The starting design is a 90-residue minibinder that lays two helices against an NYN domain-containing protein from an Armatimonadota bacterium. All structures and binding outcomes described here are computed predictions, not laboratory measurements.

The target sequence, which may be one domain of the protein: MKTSEIHRASNHGGTTHTKSPQTFVIVDGANLFQTAKRFELYYRRKKVSARSLCELDRGDGSVRVDLYRLMHLLQIEYEPFLSPPVLVSGAHVGLHPTLHYAVEAGFELREIPMKAGSRERGVDQLLTFELGQVTARSRPDQVRIVLVAGDKDYAPSVRRLVELRFQVEVLFYSGPEGCLTSRDLREAATRFRTLDQAHQGLTFQERSQHGRPYLA

The starting binder: NRRLRELKEFFVFLFDYVYERIEEDGDESDEERNERMRRIMERLANFALRHLPSDEDFRELGKEMLKNADDPNRFEEARRKAERLFEERQ

In silico complex, binder last:
């Protein structure tokens, strides 16, 4: 059988066979949280058409992403990690109780100060910088990059990483007709995996717990 | 309690999530897929043992999953058992 020969051949071909690249995970927090809220309007409430969802820039504000559950999903699928998964977010989003739970769940939190009324300025720049740091630390065969984001602005950086032979997977909402993740970004990545079927398992409604931020 | 029930529900969800993704890596050999399934089975078993140890049925399931992790034919059996155990406790 080939399995036993594969094990022996791993010593002969000059190619390592560890085949367990470490995973670098980076999350655009606000992008994920806002898209989950938009997806809920379509998925559960059925009050918006597919076309309206693609054009709508708001969602069900009561819906939250459970960051412990997200971390468990990442662990099951992608361990071992190169370093703890990184979550990037603006400071006004960082004051929300959900971001306190990000650290408790095991994310390395990267916050960007934001002006009142501003949002997400500089988040894509910091996230892109973190991706560049991975190329300085790792050879392409040592790491798998998982980007949890859907914004088209990441596509040039992802294309460059793939040109350098890094494996870049995008894990994000697809939505009806694929409109919740930029087509440019999906085409740039080596793989796209949707969160649509994971939405129910990863999210919760905050209403019953609103008197306390999370029940601790 | 509610937290424990939520963790059981999430455990079943994780099983379903990874089961639906087993074939998404189409250029794997059968041996590579079996090894990936073994690792996933071990991670799921460890989740149950770490987060659900107070529930005897799920603890025993986690132990059984570790024992059978090298047998890819047991993956679906374990998934269905987890689903049954969760539903029976509702």
């Amino acid at each position: 059988m080939k399995t036993s020969e594969i094990h022996r051949a791993s010593n002969h071909g000059g190619t390592t066979h560890t085949k367990s690249p470490q995973t670098f995970v980076i999350v655009d927090g606000a992008n994920l949280f806002q898209t989950a809220k938009r997806f809920e309007l379509y998925y559960r409430r059925k009050k918006v058409s597919a076309r309206s969802l693609c054009e709508l820039d708001r969602g069900d504000g009561s819906v939250r992403v459970d960051l412990y559950r997200l971390m468990h999903l990442l662990q099951i699928e992608y361990e071992p990690f190169l370093s703890p998964p990184v979550l990037v977010s603006g400071a006004h989003v960082g004051l929300h109780p959900t971001l306190h739970y990000a650290v408790e769940a095991g994310f390395e939190l990267r916050e960007i100060p934001m002006k009142a009324g501003s949002r997400e300025r500089g988040v894509d720049q910091l996230l892109t910088f973190e991706l560049g740091q991975v190329t300085a630390r790792s050879r392409p065969d040592q790491v798998r990059i998982v980007l949890v984001a859907g914004d088209k602005d990441y596509a040039p950086s992802v294309r460059r990483l793939v040109e350098l032979r890094f494996q870049v997977e995008v894990l994000f909402y697809s939505g009806p007709e694929g409109c919740l993740t930029s087509r440019d970004l999906r085409e740039a990545a080596t793989r796209f995996r949707t969160l649509d079927q994971a939405h129910q398992g990863l999210t919760f409604q905050e209403r019953s717990q609103h008197g306390r931020p999370y029940l601790a | 309690n509610r937290r424990l029930r939520e963790l059981k529900e999430f455990f079943v969800f994780l099983f379903d999530y990874v089961y639906e993704r087993i074939e998404e890596d189409g250029d794997e050999s059968d041996e590579e897929r079996n090894e990936r399934m073994r690792r996933i089975m071990e991670r799921l078993a460890n989740f149950a043992l770490r987060h659900l140890p107070s529930d005897e049925d799920f603890r025993e399931l986690g132990k059984e999953m570790l024992k059978n992790a090298d047998d890819p034919n047991r993956f679906e059996e374990a998934r269905r058992k987890a689903e049954r155990l969760f539903e029976e406790r509702q």

From the binder's first helix, Phe10, Phe13, Leu14 and Tyr17 cover a mostly helical target surface formed by Arg69, His72, Leu73, Ile76, Ala198 and Gly201. From its second, Arg43, Leu44, Phe47 and His51 line up along the target's His72, Ile76 and Glu79. At one edge, the binder's Glu24 and Asp25 form salt bridges with target Arg193 and Arg191. Each trial mutates the current lead, initially this design.

Trial 1 combines R2E, at a position with no lasting target contact, and Y17I, which replaces a ring resting on target Leu73 and Ala198. The variant ranks far worse. It cannot be placed reliably on the target, so no contacts explain the result, though the lost ring is the likelier cause.

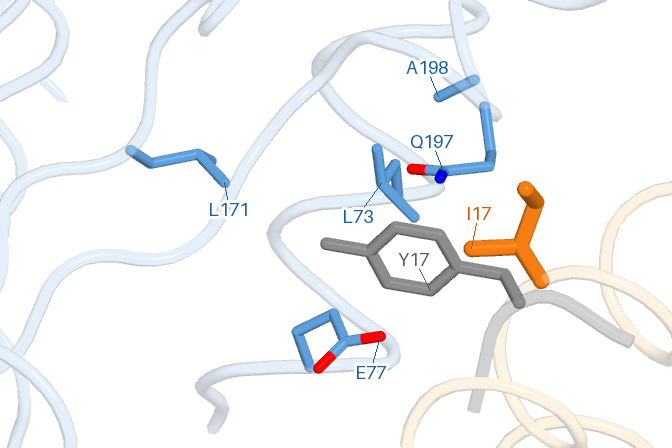
Y17I near target Leu73, Glu77 and Ala198, with the old side chain in gray, the new one in orange and target residues in blue. The close-ups each come from a single predicted structure, whose polar contacts are dashed; the discussion ignores those that don't recur across predictions.

Trial 2 makes L14I, where leucine lies against target Leu73 and Ile76. The modelled interaction gets weaker. Isoleucine keeps only the Ile76 contact, the binder shifts, and its Glu24 loses its salt bridge. The two side chains are isomers, so shape probably matters: branching next to the backbone may put target Leu73 out of reach.

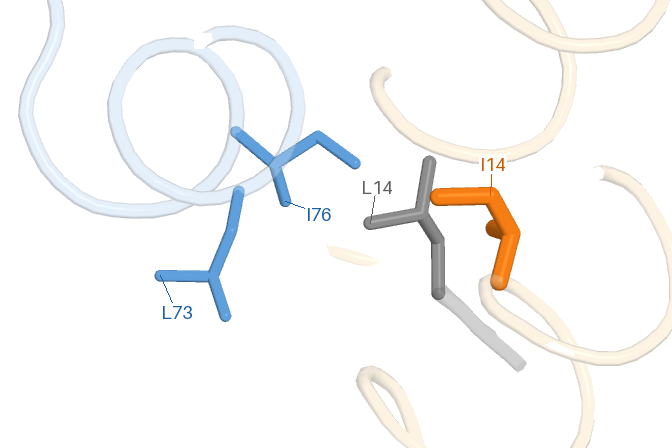
L14I beside target Leu73 and Ile76.

Trial 3 pairs R43K with L44F. Binder Arg43 lies along target Ile76 and Glu79 and hydrogen-bonds to the backbone of both, while Leu44 touches that same isoleucine. This design is predicted to bind more weakly. The binder shifts, lysine retains only the bond to Glu79, and phenylalanine merely grazes Ile76. Arginine's broad tip may bridge backbone oxygens better, but either mutation could be responsible.

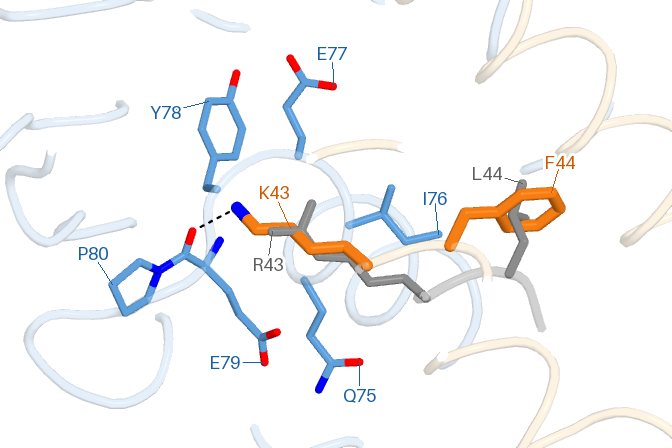
R43K and L44F around target Ile76 and Glu79.

In trial 4, E24Q neutralizes a salt-bridge partner of target Arg193, and E31A changes a residue outside the steady interface. The ranking is essentially unchanged, and the current lead stays. Glutamine holds no regular contact, while binder Arg21 settles against target Arg193. This salt bridge appears dispensable.

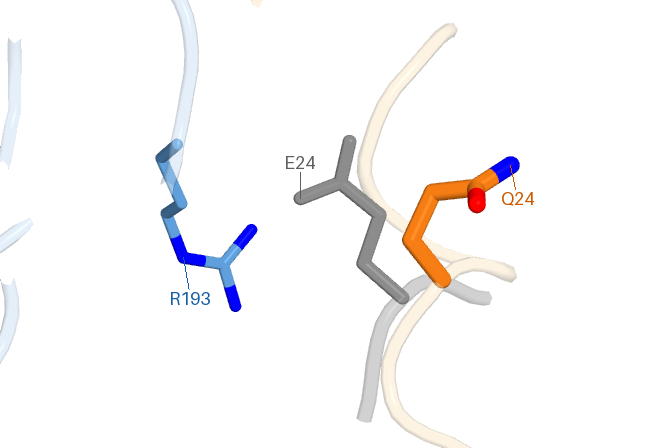
E24Q beside target Arg193.

Trial 5 tests R21G. The original arginine hydrogen-bonds to the backbone of target Thr194, but also sits near the positive charge of target Arg193. The variant ranks worse. Glycine makes little contact, binder Tyr17 takes up bonds to both target residues, and binder Phe13 leaves target Leu73. The arginine may be worth more than its repulsion costs, and glycine may also loosen the helix.

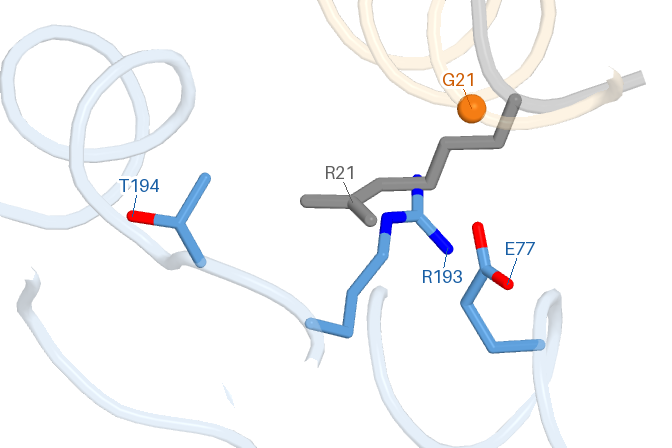
R21G near target Glu77, Arg193 and Thr194.

Trial 6 brings together V18W and H51D. The valine only brushes target Ile76 and Glu77, and the histidine rests on target His72. Predicted binding weakens. Tryptophan reaches target Leu73, Ile76 and Glu77, but aspartate scarcely meets His72, and the shifted binder loses its Phe13 contact with Leu73. The larger ring may displace as much as it adds, although its effect cannot be separated from that of H51D.

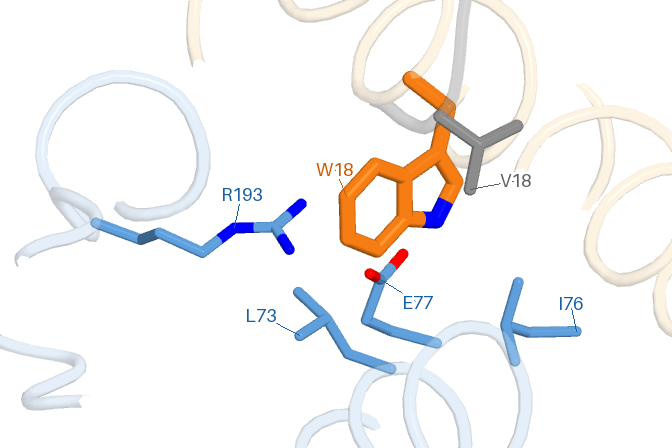
V18W among target Leu73, Ile76 and Glu77.

Trial 7 makes F10Y, on a ring lying against target Arg69 and His72, and E20K, at a position with no regular partner. The pair ranks worse. Tyrosine keeps both contacts and adds a hydrogen bond to the Arg69 backbone, but binder Phe13 loses target Leu73. An added hydrogen bond thus need not improve a design, and the contacts leave open which mutation carries the cost.

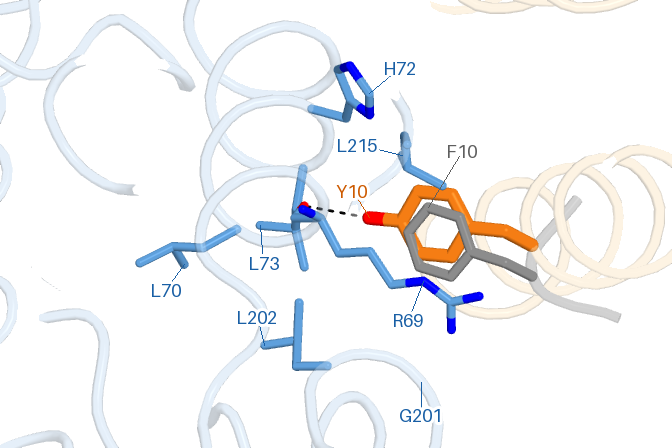
F10Y near target Arg69, His72 and Leu73.

Trial 8 uses R21Q to replace the arginine that bonds to target Thr194 beside Arg193. The modelled interaction gets weaker. Glutamine hardly reaches either residue, and binder Glu24 loses its salt bridge. Because glutamine suits helices well, this result and R21G together suggest that the arginine side chain itself is useful.

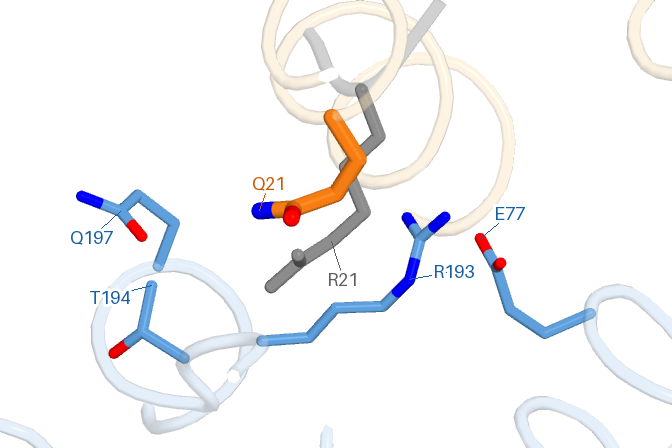
R21Q near target Glu77, Arg193 and Thr194.

Trial 9 joins F10L, at the contact with target Arg69 and His72, to R36E, at a second-helix position with no steady partner. The variant is predicted to bind more tightly and becomes the current lead, carrying both mutations forward. Leucine preserves the old contacts, and glutamate forms salt bridges with target Arg144 and Arg191, despite lying near target Glu77. The binder shifts so that its Phe13 meets target Arg69 and Leu202, and its Tyr17 and Arg21 both engage target Glu77. Better charge matching is a plausible reason, though neither mutation is tested alone.

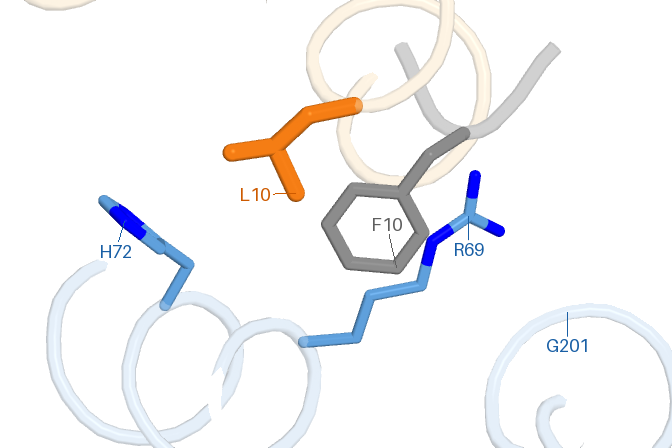
F10L beside target Arg69, His72 and Gly201.

Trial 10 applies R21Q to this new lead, in which the arginine forms a salt bridge with target Glu77 and lies against target Arg193. The design ranks far worse. No dependable binding position emerges. The same mutation costs less in the starting design, suggesting that the shifted binder relies on the bridge to Glu77.

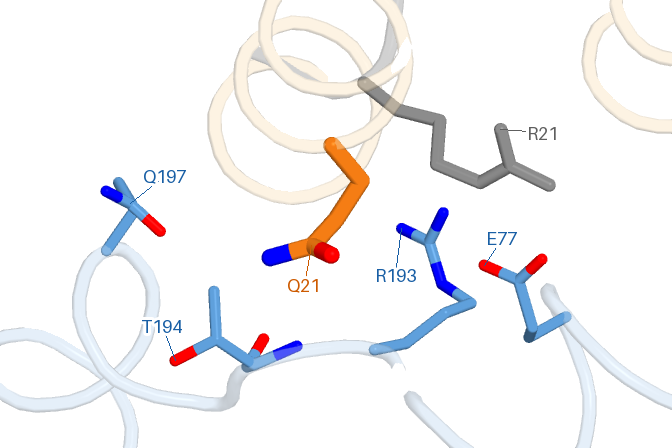
R21Q overlaid on the earlier design's pose, near target Glu77 and Arg193.

Trial 11 introduces I40R, replacing an isoleucine that rests against target Glu77. Predicted binding is much weaker. The complex is too uncertain for its contacts to be read. Arginine might seem a natural partner for glutamate, but this position may lack room for a long, charged side chain.

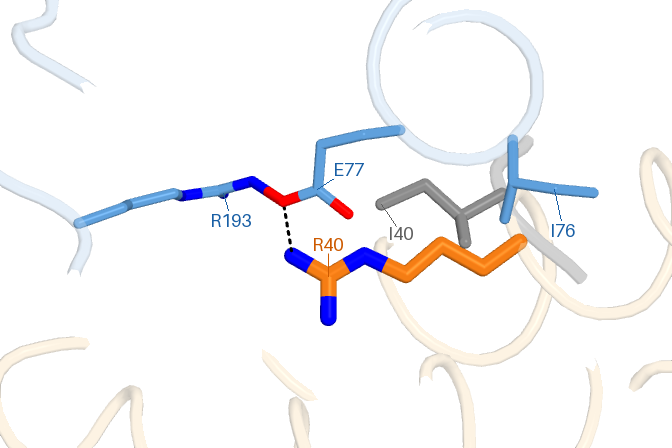
I40R near target Ile76, Glu77 and Arg193.

Trial 12 combines Y17F with R21Q. The tyrosine touches target Leu73 and hydrogen-bonds to target Glu77, which is also the arginine's salt-bridge partner. The modelled interaction gets far weaker. The binder adopts a different placement, with phenylalanine on target Thr128 and glutamine skimming target Arg121 and Gln125. Since R21Q alone is already very costly, this says little about the tyrosine hydroxyl.

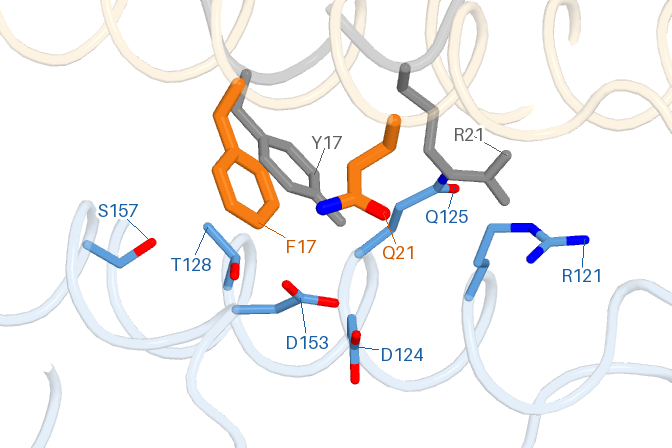
Y17F and R21Q near target Arg121, Gln125 and Thr128, with the old binder overlaid on the variant.

Trial 13 makes E20R and N46R, at two positions without lasting target contacts. The variant ranks better, and both mutations pass into the current lead. Binder Arg20 now lies against target Gln197, Arg46 finds no steady partner, and binder Leu44 gains contact with target Ile76. The new packing may help, but other contacts are lost, including the bridge from binder Glu36 to target Arg144, so the gain is only partly explained.

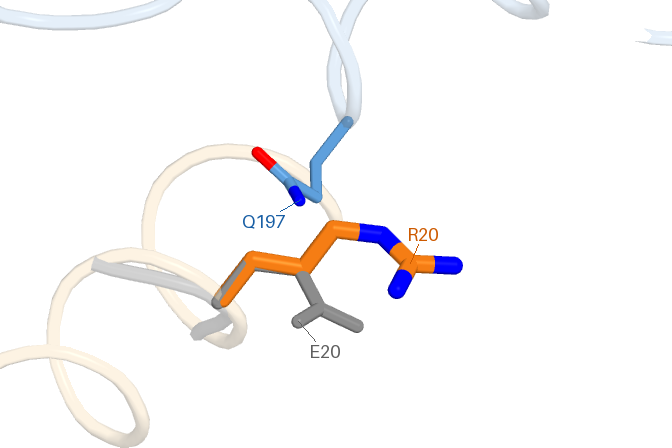
E20R beside target Gln197.

In trial 14, Y17A removes the ring that touches target Leu73 and the hydroxyl that bonds to target Glu77. The design is predicted to bind more weakly. Alanine scarcely reaches either, although the binder's Leu10, Phe13 and Leu14 pick up contacts. These neighbours apparently cannot make up for the tyrosine.

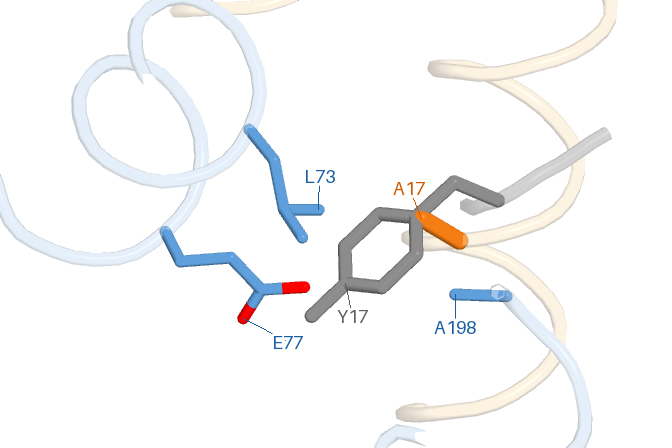
Y17A near target Leu73, Glu77 and Ala198.

Trial 15 pairs R33N, at a position with no regular contact, and F47Y, on the ring resting against target His72. It ranks far worse. Asparagine remains unengaged, while tyrosine hydrogen-bonds to His72 and moves onto target Ile76 as the binder shifts. The hydroxyl may draw the ring from a better position, though an indirect effect of R33N is also possible.

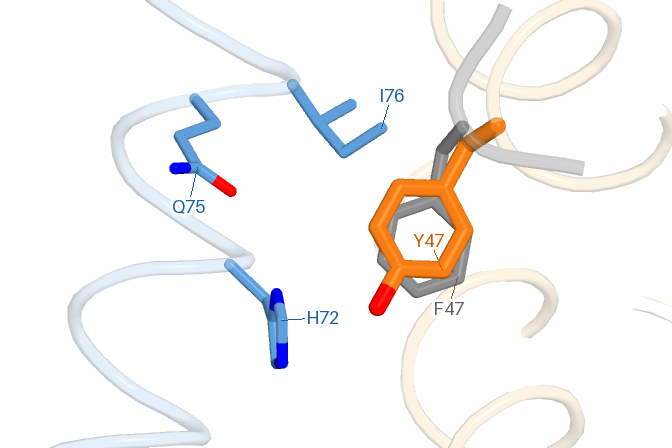
F47Y beside target His72, Gln75 and Ile76.

Trial 16 removes two charges with E36Q and R43F. The glutamate pairs with target Arg191, and the arginine hydrogen-bonds to the target backbone at Ile76, Glu77 and Glu79. The modelled interaction becomes much weaker. The binder lands elsewhere, with phenylalanine against target Phe129 and Gln133 and glutamine just brushing target Gly122 and Gln125. One or both of the original residues probably help hold it in place.

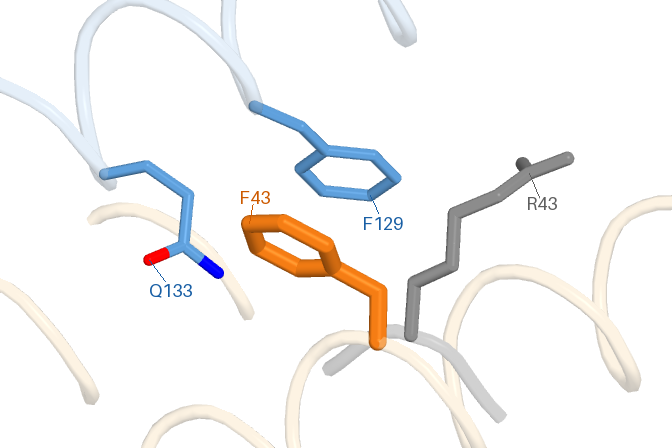
R43F near target Phe129 and Gln133, with the old binder overlaid on the variant.

Trial 17 tests V18S, at a valine that only grazes target Ile76. The variant is predicted to bind more tightly and becomes the current lead. Serine hydrogen-bonds to target Glu77, while binder Tyr17 gives up its own bond there. Binder Glu9 gains a salt bridge with target Arg69, and binder Arg20 leaves target Gln197. A small hydroxyl group probably suits the neighbouring carboxylate better than a nonpolar side chain does.

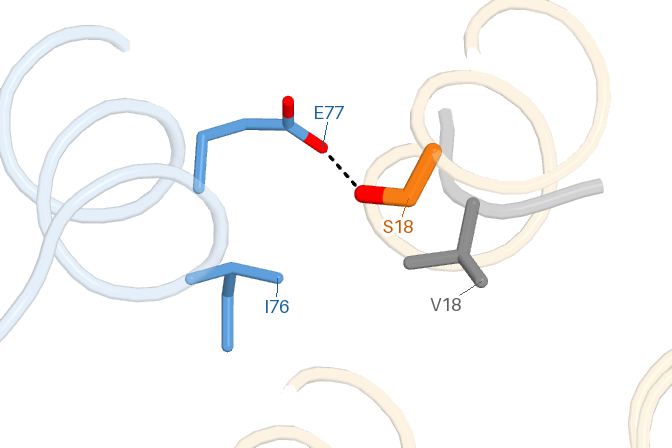
V18S beside target Ile76 and Glu77.

This design is the best overall. It carries F10L, V18S, E20R, R36E and N46R, ranks far better than the start, and has a confidently predicted interface.

Its sequence: NRRLRELKELFVFLFDYSYRRIEEDGDESDEERNEEMRRIMERLARFALRHLPSDEDFRELGKEMLKNADDPNRFEEARRKAERLFEERQ

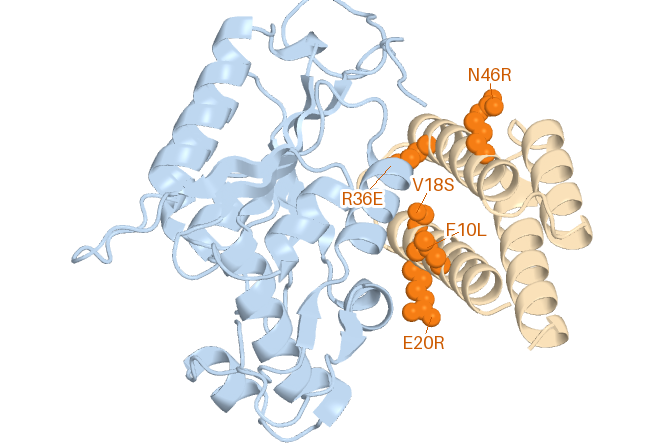
The final complex, with the target in pale blue, the binder in pale orange and side chains that differ from the start as orange spheres.

Against this target, the predictions favor a hydrophobic face fitted over its His72, Leu73 and Ile76 and extending to its Ala198, Gly201 and Leu202. The binder supplies this with leucines at 10, 14 and 44, phenylalanines at 13 and 47, and tyrosine at 17. Single mutations support Leu14 and Tyr17 most directly.

Around that face, they favor specific polar partners. Target Glu77 is best served by a small hydrogen-bond donor at binder position 18 and an arginine at 21. Binder Arg43 bonds to the target backbone at Ile76 and Glu79, while the binder's acidic Asp25, Asp27, Glu28 and Glu36 complement target Arg191 and Arg193.

On the binder, the predictions argue against removing Arg21, trimming Tyr17, branching position 14 near the backbone or placing arginine at 40. Less certainly, since the evidence comes from paired mutations, they also disfavor replacing Arg43, adding bulk at 18 or 44, and putting a hydroxyl on the ring at 10 or 47.